Designing a minibinder against a RelE/ParE family toxin

An arginine, the middle one of three in a row, stands out on the helix at this binding site. The target is a bacterial RelE/ParE family toxin from a type II toxin-antitoxin system, and the binder has 85 residues.

Target sequence: MIYEVSLTPAAARQLRKFDPQVRRRVQAAIELLATEPRPPAATRLVGGNGEWRVRTGDYRIVYEIVDERLLVLVLTVGHRREIYQRH

Starting binder sequence: MEVKENEKITGEEILEVIKEKFPEIKVKEELKEILSNRKVIFQLVDLGGPAIALIVEAKDPESGEIVDWVLVVDKEGNPRLRKVL

Here is the predicted structure of the unmutated complex.
């Protein structure tokens, strides 16, 4: 079962700003989410709106899962330097 | 085989890595055909699940240029390609 992947305008903009090597790695992780939206590396954000987070290298991907639509909605992608907020 | 991340290697070399590190993945003829005579960027991504992802260079039929694609291989060995943005 393969989920459809959609990026918010913010996530798409963030992805386009990465160097090519980083963009390839982040997109590869996103495509794996289409195959399995809840991989072992993912964590659910407690206290949020049901978002999920996965890391690949120094980058993280925040996304929502909409099972009834078979949709993974990527909300943001970013470097771990944006980890001032600890959870 | 010593290969550094982001180094380009042959598709045949990556098939050997898959056989060694992911023996549970069935190497189907379709996967071998996709990788035959190709260069693969050694950037292997897994998220702890059954699938892996690689980057391959291939011609974009719309532009005619050689571009990067994400190759996802599931545990059954089924490949899926998506053009890198």
């Amino acid at each position: 079962m393969i989920y459809e992947v959609s990026l918010t305008p913010a996530a798409a903009r963030q992805l386009r700003k990465f160097d090519p090597q980083v963009r390839r790695r982040v997109q590869a992780a996103i495509e794996l989410l289409a195959t399995e939206p809840r991989p072992p590396a993912a964590t659910r954000l407690v206290g949020g709106n049901g978002e999920w987070r996965v890391r690949t290298g120094d980058y993280r991907i925040v996304y929502e899962i909409v099972d009834e639509r078979l949709l993974v909605l990527v909300l943001t992608v970013g470097h771990r330097r944006e980890i001032y907020q600890r959870h | 085989m010593e290969v550094k991340e982001n180094e380009k290697i042959t598709g045949e070399e990556i098939l050997e890595v898959i056989k060694e590190k992911f023996p549970e993945i069935k190497v189907k003829e379709e996967l071998k055909e996709i990788l035959s005579n190709r260069k693969v960027i050694f950037q292997l991504v897994d998220l702890g699940g059954p699938a892996i992802a690689l980057i391959v260079e291939a011609k974009d039929p719309e532009s005619g240029e050689i571009v990067d694609w994400v190759l996802v291989v599931d545990k059954e060995g089924n490949p899926r390609l998506r053009k890198v943005l």

Every structure and every shift in binding described here is computed, not measured. Changes are always in the binder, and each variant is built on and compared with the working design, the best so far.

1. Problem: Is the A53K, K83L variant predicted to bind less well than the starting design? Solution: Yes, far less well. Originally, binder Ala53 rests against target Ala28 and Leu32, and the backbone of binder Lys83 hydrogen-bonds to target Gln27. The variant cannot be placed reliably on the target. A long, charged lysine may suit that nonpolar patch poorly, but either change could be responsible. The starting design stays.

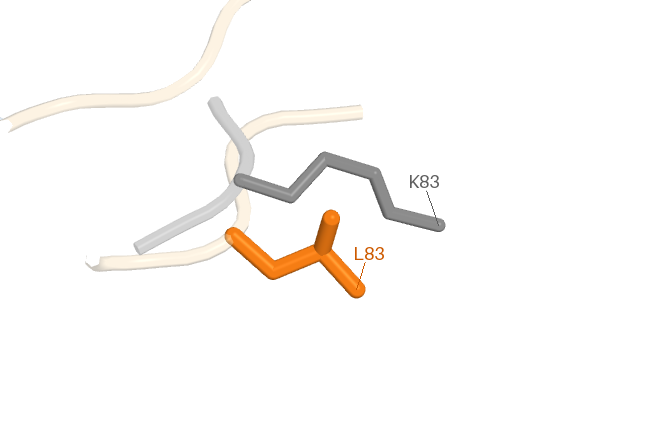
K83L, with the variant laid onto the earlier pose, shows the old side chain in gray and the new in orange; target residues, blue in close-ups, are too distant to draw. Each close-up shows one of several predicted models, with close polar atoms joined by dashes; a bond that most other predictions lack is treated as absent in the text.

2. Problem: Judge the E5W, I41D, V45I, L47V variant: does predicted binding drop? Solution: Yes, it drops. The binder loses Glu5's salt bridge to target Arg25 and Ile41's packing against target Arg24. Binder Ile45 keeps valine's contacts, but the shorter Val47 loses target Leu33, Val54 and a backbone hydrogen bond to target Ala41, while gaining target Ala29. Any of these losses could contribute, and no change is kept.

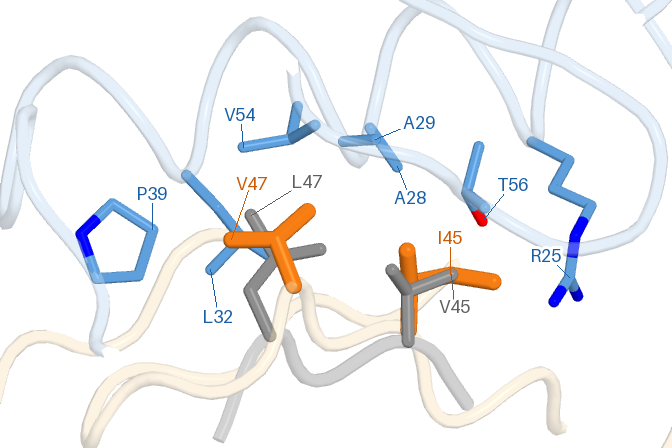
L47V and V45I are shown with target Arg25, Ala28, Ala29, Leu32, Pro39 and Val54.

3. Problem: Do D46E and P50E make this a better binder in the prediction? Solution: Yes, they do. Binder position 46 only grazes target Leu32 before and after. Binder Glu50 gains a backbone hydrogen bond to target Glu36, where proline had no lasting contact. Replacing proline frees a backbone NH and loosens the loop, which may help, though neither change is tested alone. Both enter the working design.

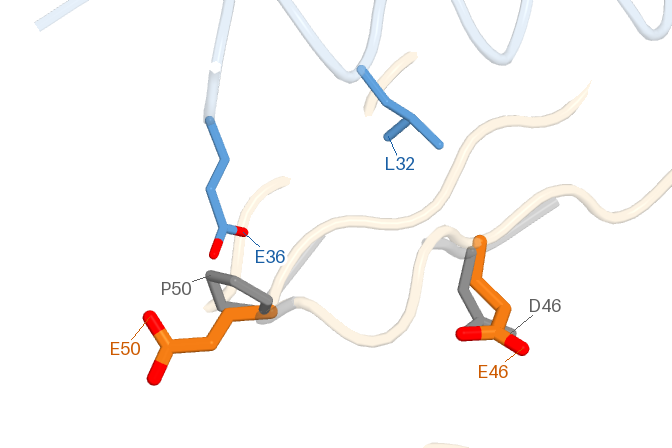
P50E and D46E are shown with target Leu32 and Glu36.

4. Problem: Is the E5W, V45W, I55Y, L85D variant expected to bind less well than the working design? Solution: Yes, far less well. Binder Trp5 forfeits the salt bridge to target Arg25, and the bulky binder Trp45 loses target Ala29 and Leu32. Binder Tyr55 still meets target Arg24. Binder Asp85 gives up leucine's packing against target Leu15 and its backbone bonds to target Arg23 and Gln27. The damage may be spread over several sites, and the variant is dropped.

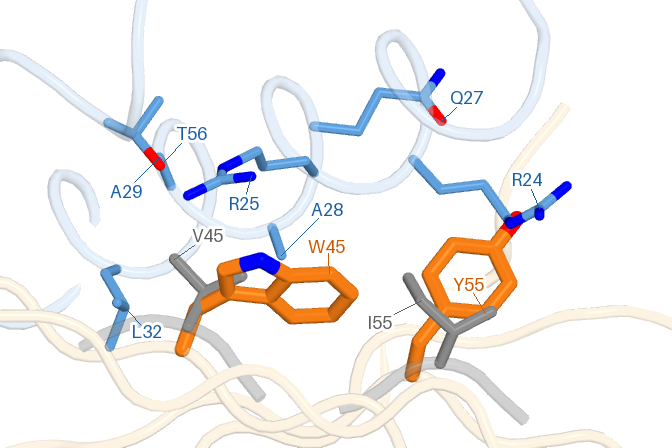
V45W and I55Y appear with target Arg24, Arg25, Ala28, Ala29 and Leu32.

5. Problem: Judge the K83S variant: does computed binding drop? Solution: Yes, it drops. Binder Ser83 loses the backbone hydrogen bond to target Gln27, although binder Asn6 gains a bond to target Gln21. Serine has the same backbone atoms, so lysine may help indirectly, perhaps by steadying its strand. Lysine stays.

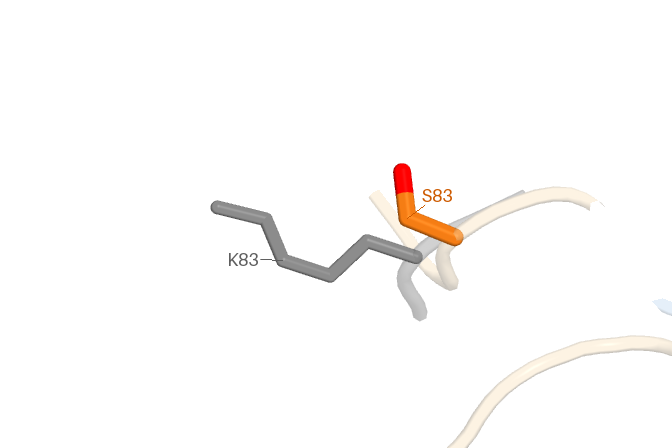
K83S is shown with no target residue near enough to draw.

6. Problem: Does I41Y make this a better binder as modelled? Solution: No, it is about the same. Binder Tyr41 lies against target Arg24 as isoleucine does, suggesting that either side chain can cover the arginine's hydrocarbon stem. Some contacts fade elsewhere, including binder Leu85 against target Leu15, without evident cost. The working design keeps isoleucine.

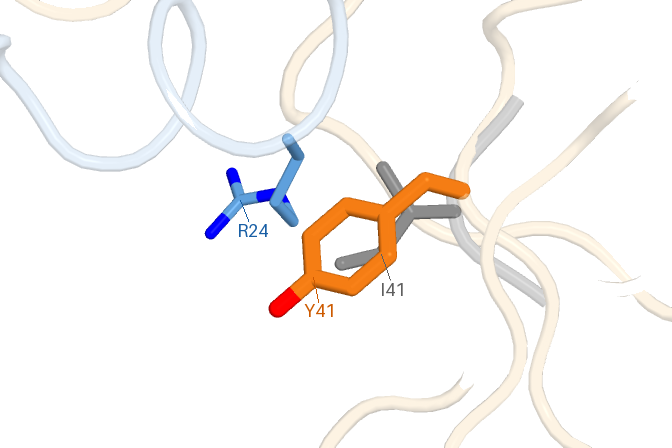
I41Y appears beside target Arg24.

7. Problem: Is the V45N variant predicted to bind less well than the working design? Solution: No, it binds better. In its binder loop, Val45 touches target Arg25, Ala28, Ala29 and Leu32, whereas Asn45 only brushes that leucine. Binder Leu47 gains target Val54 and binder Val84 gains target Arg23, while binder Arg80 and Arg82 lose polar contacts with target Glu31. The interface may settle into a better fit, but the contacts alone do not explain the gain. V45N is carried forward.

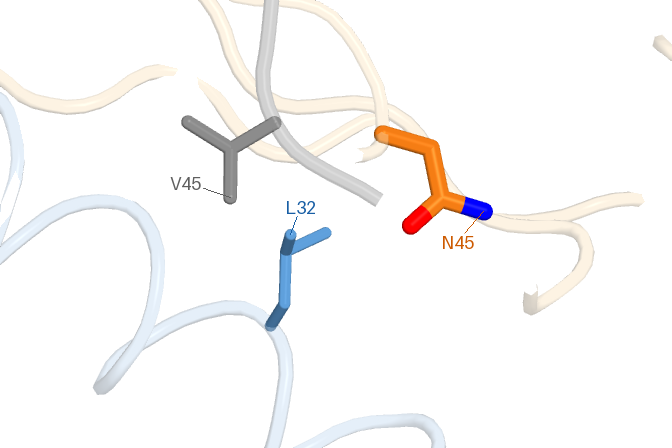
V45N is shown with target Leu32, the old binder laid onto the new pose.

8. Problem: Judge the N6G, E24D, N45V, E50P variant: does modelled binding drop? Solution: Yes, it drops. Binder Gly6 loses target Gln21, and binder position 24 has no stable target contact either way. Binder Val45 recovers its old packing, while binder Pro50 loses the backbone bond to target Glu36. Reversing two previously adopted changes plausibly accounts for the decline. The working design stands.

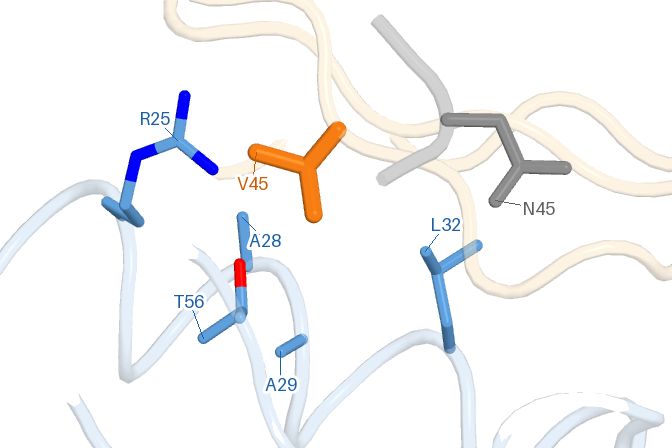
N45V appears with target Arg25, Ala28, Ala29, Leu32 and Thr56, the old binder laid onto the new pose.

9. Problem: Are G48D and D74Y expected to make this a better binder? Solution: No, a far worse one. Both positions go from glancing contact to packing: binder Asp48 against target Pro40, and binder Tyr74 against target Ile2 and Thr35. However, binder Leu47 loses target Val54 and its backbone bond to target Ala41, and binder Glu50 loses its bond to target Glu36. The added bulk, or the loss of a flexible glycine, may displace this loop. Neither change is kept.

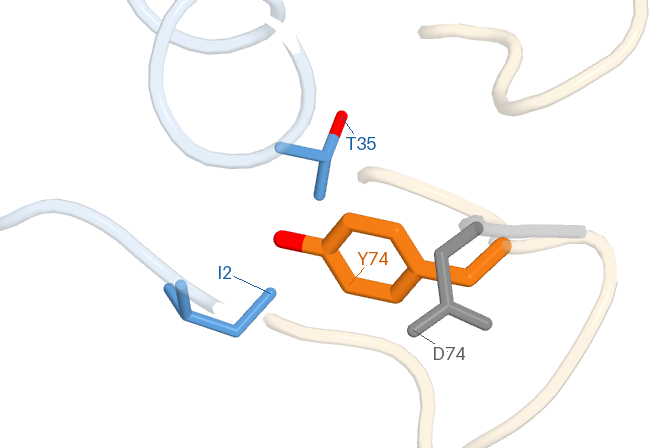
D74Y is shown with target Ile2 and Thr35.

10. Problem: Is the A53I variant computed to bind less well than the working design? Solution: Yes, less well. On the binder's second strand, Ala53 touches target Leu32, and isoleucine reaches target Ala28 too. Elsewhere, binder Glu5 loses its salt bridge to target Arg25, and binder Arg80 leaves target Ile2. The larger, branched side chain may prop the binder away from the helix. Alanine stays.

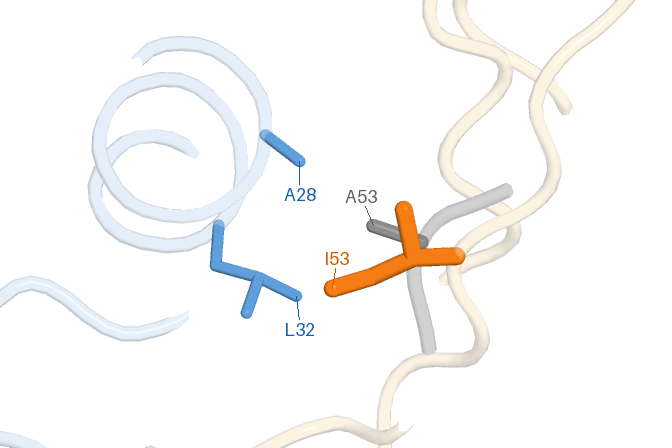
A53I appears with target Ala28 and Leu32.

11. Problem: Judge the N6G, E46D, E50D, E65K variant: does predicted binding drop? Solution: No, it holds about steady. Binder Asp46 keeps the salt bridge to target Arg25 and hydrogen bond to target Thr56 that glutamate now makes, and adds a bond to the backbone of target Gly57. Binder Gly6 loses target Gln21, binder Asp50 only skims target Glu36, and binder position 65 remains off the interface. Gains and losses may cancel. The working design is unchanged.

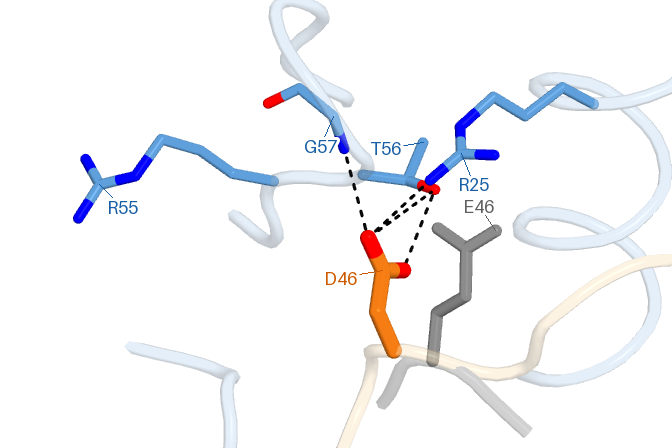
E46D is shown with target Arg25, Arg55, Thr56 and Gly57.

12. Problem: Do Q43D and L47Y make this a better binder in the prediction? Solution: No, a far worse one. Binder Gln43 lies against target Arg25 and Ala28, but the shorter aspartate hardly reaches the arginine despite its opposite charge. Binder Tyr47 keeps most of leucine's contacts and bonds to the backbone of target Ala29, but loses target Leu33. Lost packing or a polar ring in a nonpolar pocket could be to blame. Both changes are discarded.

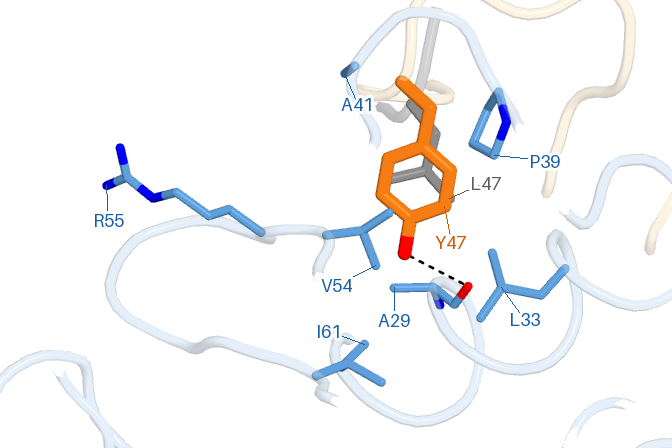
L47Y appears with target Ala29, Leu33, Pro39, Ala41 and Val54.

13. Problem: Is the K83L variant expected to bind less well than the working design? Solution: Yes, far less well. Binder Leu83 keeps the backbone bond to target Gln27, so the contacts do not explain the fall. Since serine also fares worse here, lysine's side chain may matter to the binder's own structure or charge. This also cautions against blaming A53K alone for the first variant. Lysine stays.

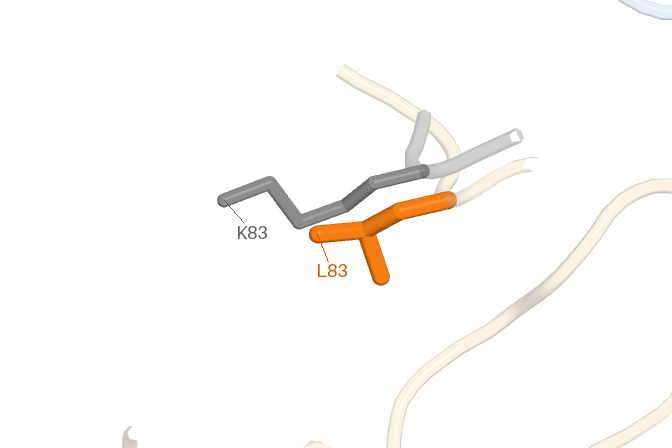
K83L is shown with no target residue close enough to draw.

14. Problem: Judge the Q43W, V84Q variant: does computed binding drop? Solution: Yes, it drops steeply. Binder Trp43 loses target Arg25 and Ala28. Binder Gln84 keeps target Gln27 but gives up valine's contacts with target Arg23 and Arg24. Binder Phe42 and Leu44 now touch the helix, hinting that the first strand shifts, though the effects of the two changes cannot be separated. Neither is adopted.

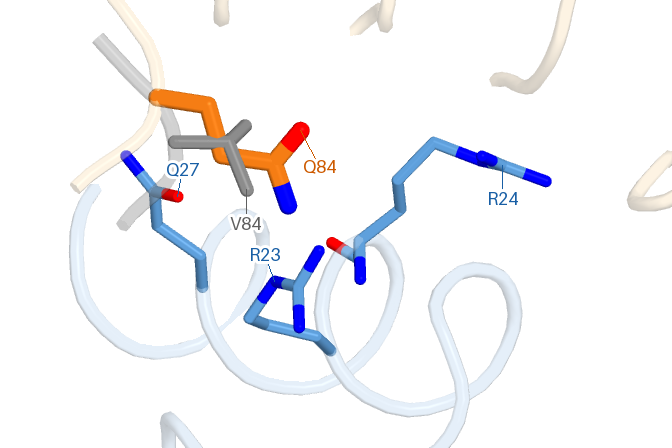
V84Q appears with target Arg23, Arg24 and Gln27.

15. Problem: Do E5S and N6D make this a better binder as modelled? Solution: No, it is much the same. Binder Ser5 loses the salt bridge to target Arg25, while binder Asp6 keeps asparagine's packing and hydrogen bond with target Gln21. The bridge may be dispensable, or the new negative charge next door may compensate. The working design stands.

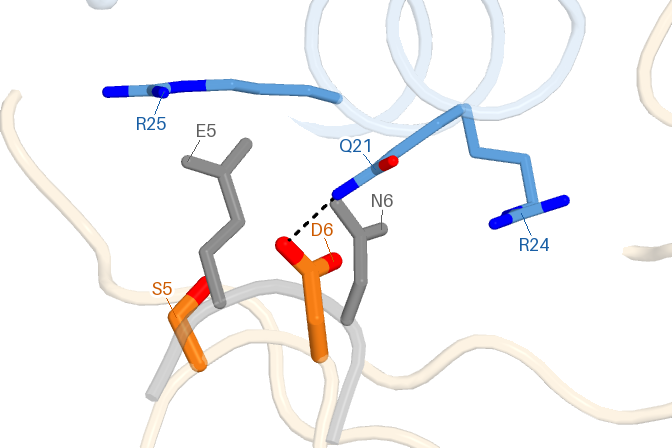
N6D and E5S are shown with target Gln21, Arg24 and Arg25.

16. Problem: Is the Q43Y, A53Y variant predicted to bind less well than the working design? Solution: Yes, far less well. Binder Tyr43 only grazes target Arg24 and Arg25, where glutamate sits against target Arg25 and Ala28. Binder Tyr53 touches target Ala28 as well as Leu32, as isoleucine does there. Two large rings may hold the strands off the helix. The variant is set aside.

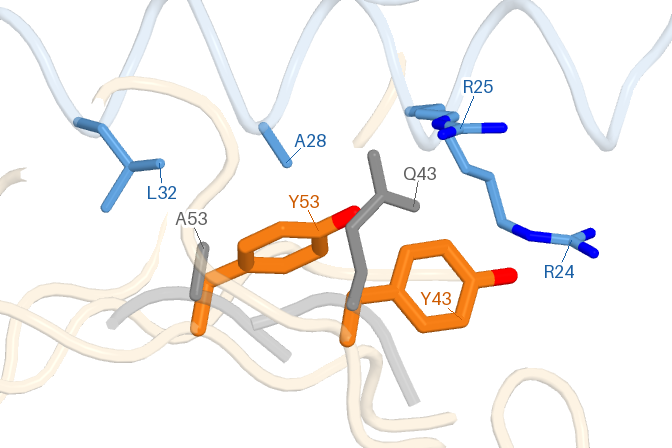
Q43Y and A53Y appear with target Arg24, Arg25, Ala28 and Leu32.

17. Problem: Judge the V3L, N6D, K21R, F42P variant: does predicted binding drop? Solution: No, it climbs. Binder Asp6 trades its hydrogen bond to target Gln21 for a salt bridge with target Arg24, and binder Glu5 picks up a bond to that glutamine. Binder positions 3, 21 and 42 make no lasting target contact before or after. Adjacent acids facing adjacent arginines may explain the gain, since N6D brings none when paired with E5S, but the other changes could act through the fold. All four are kept.

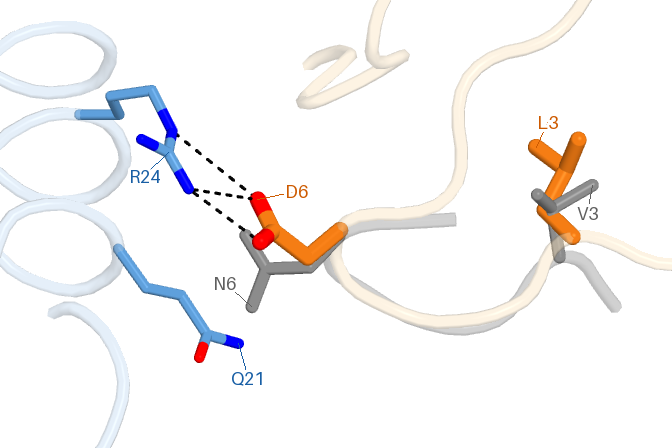
N6D and V3L are shown with target Gln21 and Arg24.

This last variant is the best overall and is predicted to bind far better than the start, with a confidently modelled interface. It carries V3L, N6D, K21R, F42P, V45N, D46E and P50E.

Final binder sequence: MELKEDEKITGEEILEVIKERFPEIKVKEELKEILSNRKVIPQLNELGGEAIALIVEAKDPESGEIVDWVLVVDKEGNPRLRKVL

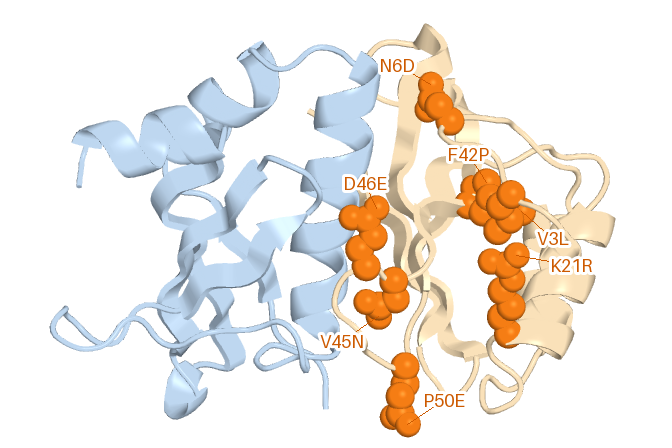
The whole final complex shows the target in pale blue and the binder in pale orange, with side chains that differ from the start as orange spheres.

The predictions favor a binder whose strands lie close against the target helix, with acids around its arginines. Binder Asp6 and Asp68 pair with target Arg24, and binder Glu5 and Glu46 with target Arg25. Binder Ile41, Gln43, Ile55, Val70 and Val72 supply packing along the helix, and a small Ala53 faces target Ala28 and Leu32.

In the binder's loop, they favor Asn45 over valine, Glu50 bonding through its backbone to target Glu36, and Leu47 tucked against target Leu33, Pro39 and Val54 while its backbone bonds to target Ala41. At the binder's tail, they favor Lys83 followed by nonpolar Val84 and Leu85, near target Arg23 and Gln27.

The predictions argue most directly against serine or leucine at binder position 83 and isoleucine at 53. With less certainty, because the changes come in groups, they disfavor aromatic rings at binder positions 43, 45, 47, 53 and 74, and aspartate at 41, 43, 48 and 85. Extra contact at one position is a poor guide when packing and backbone bonds are lost elsewhere.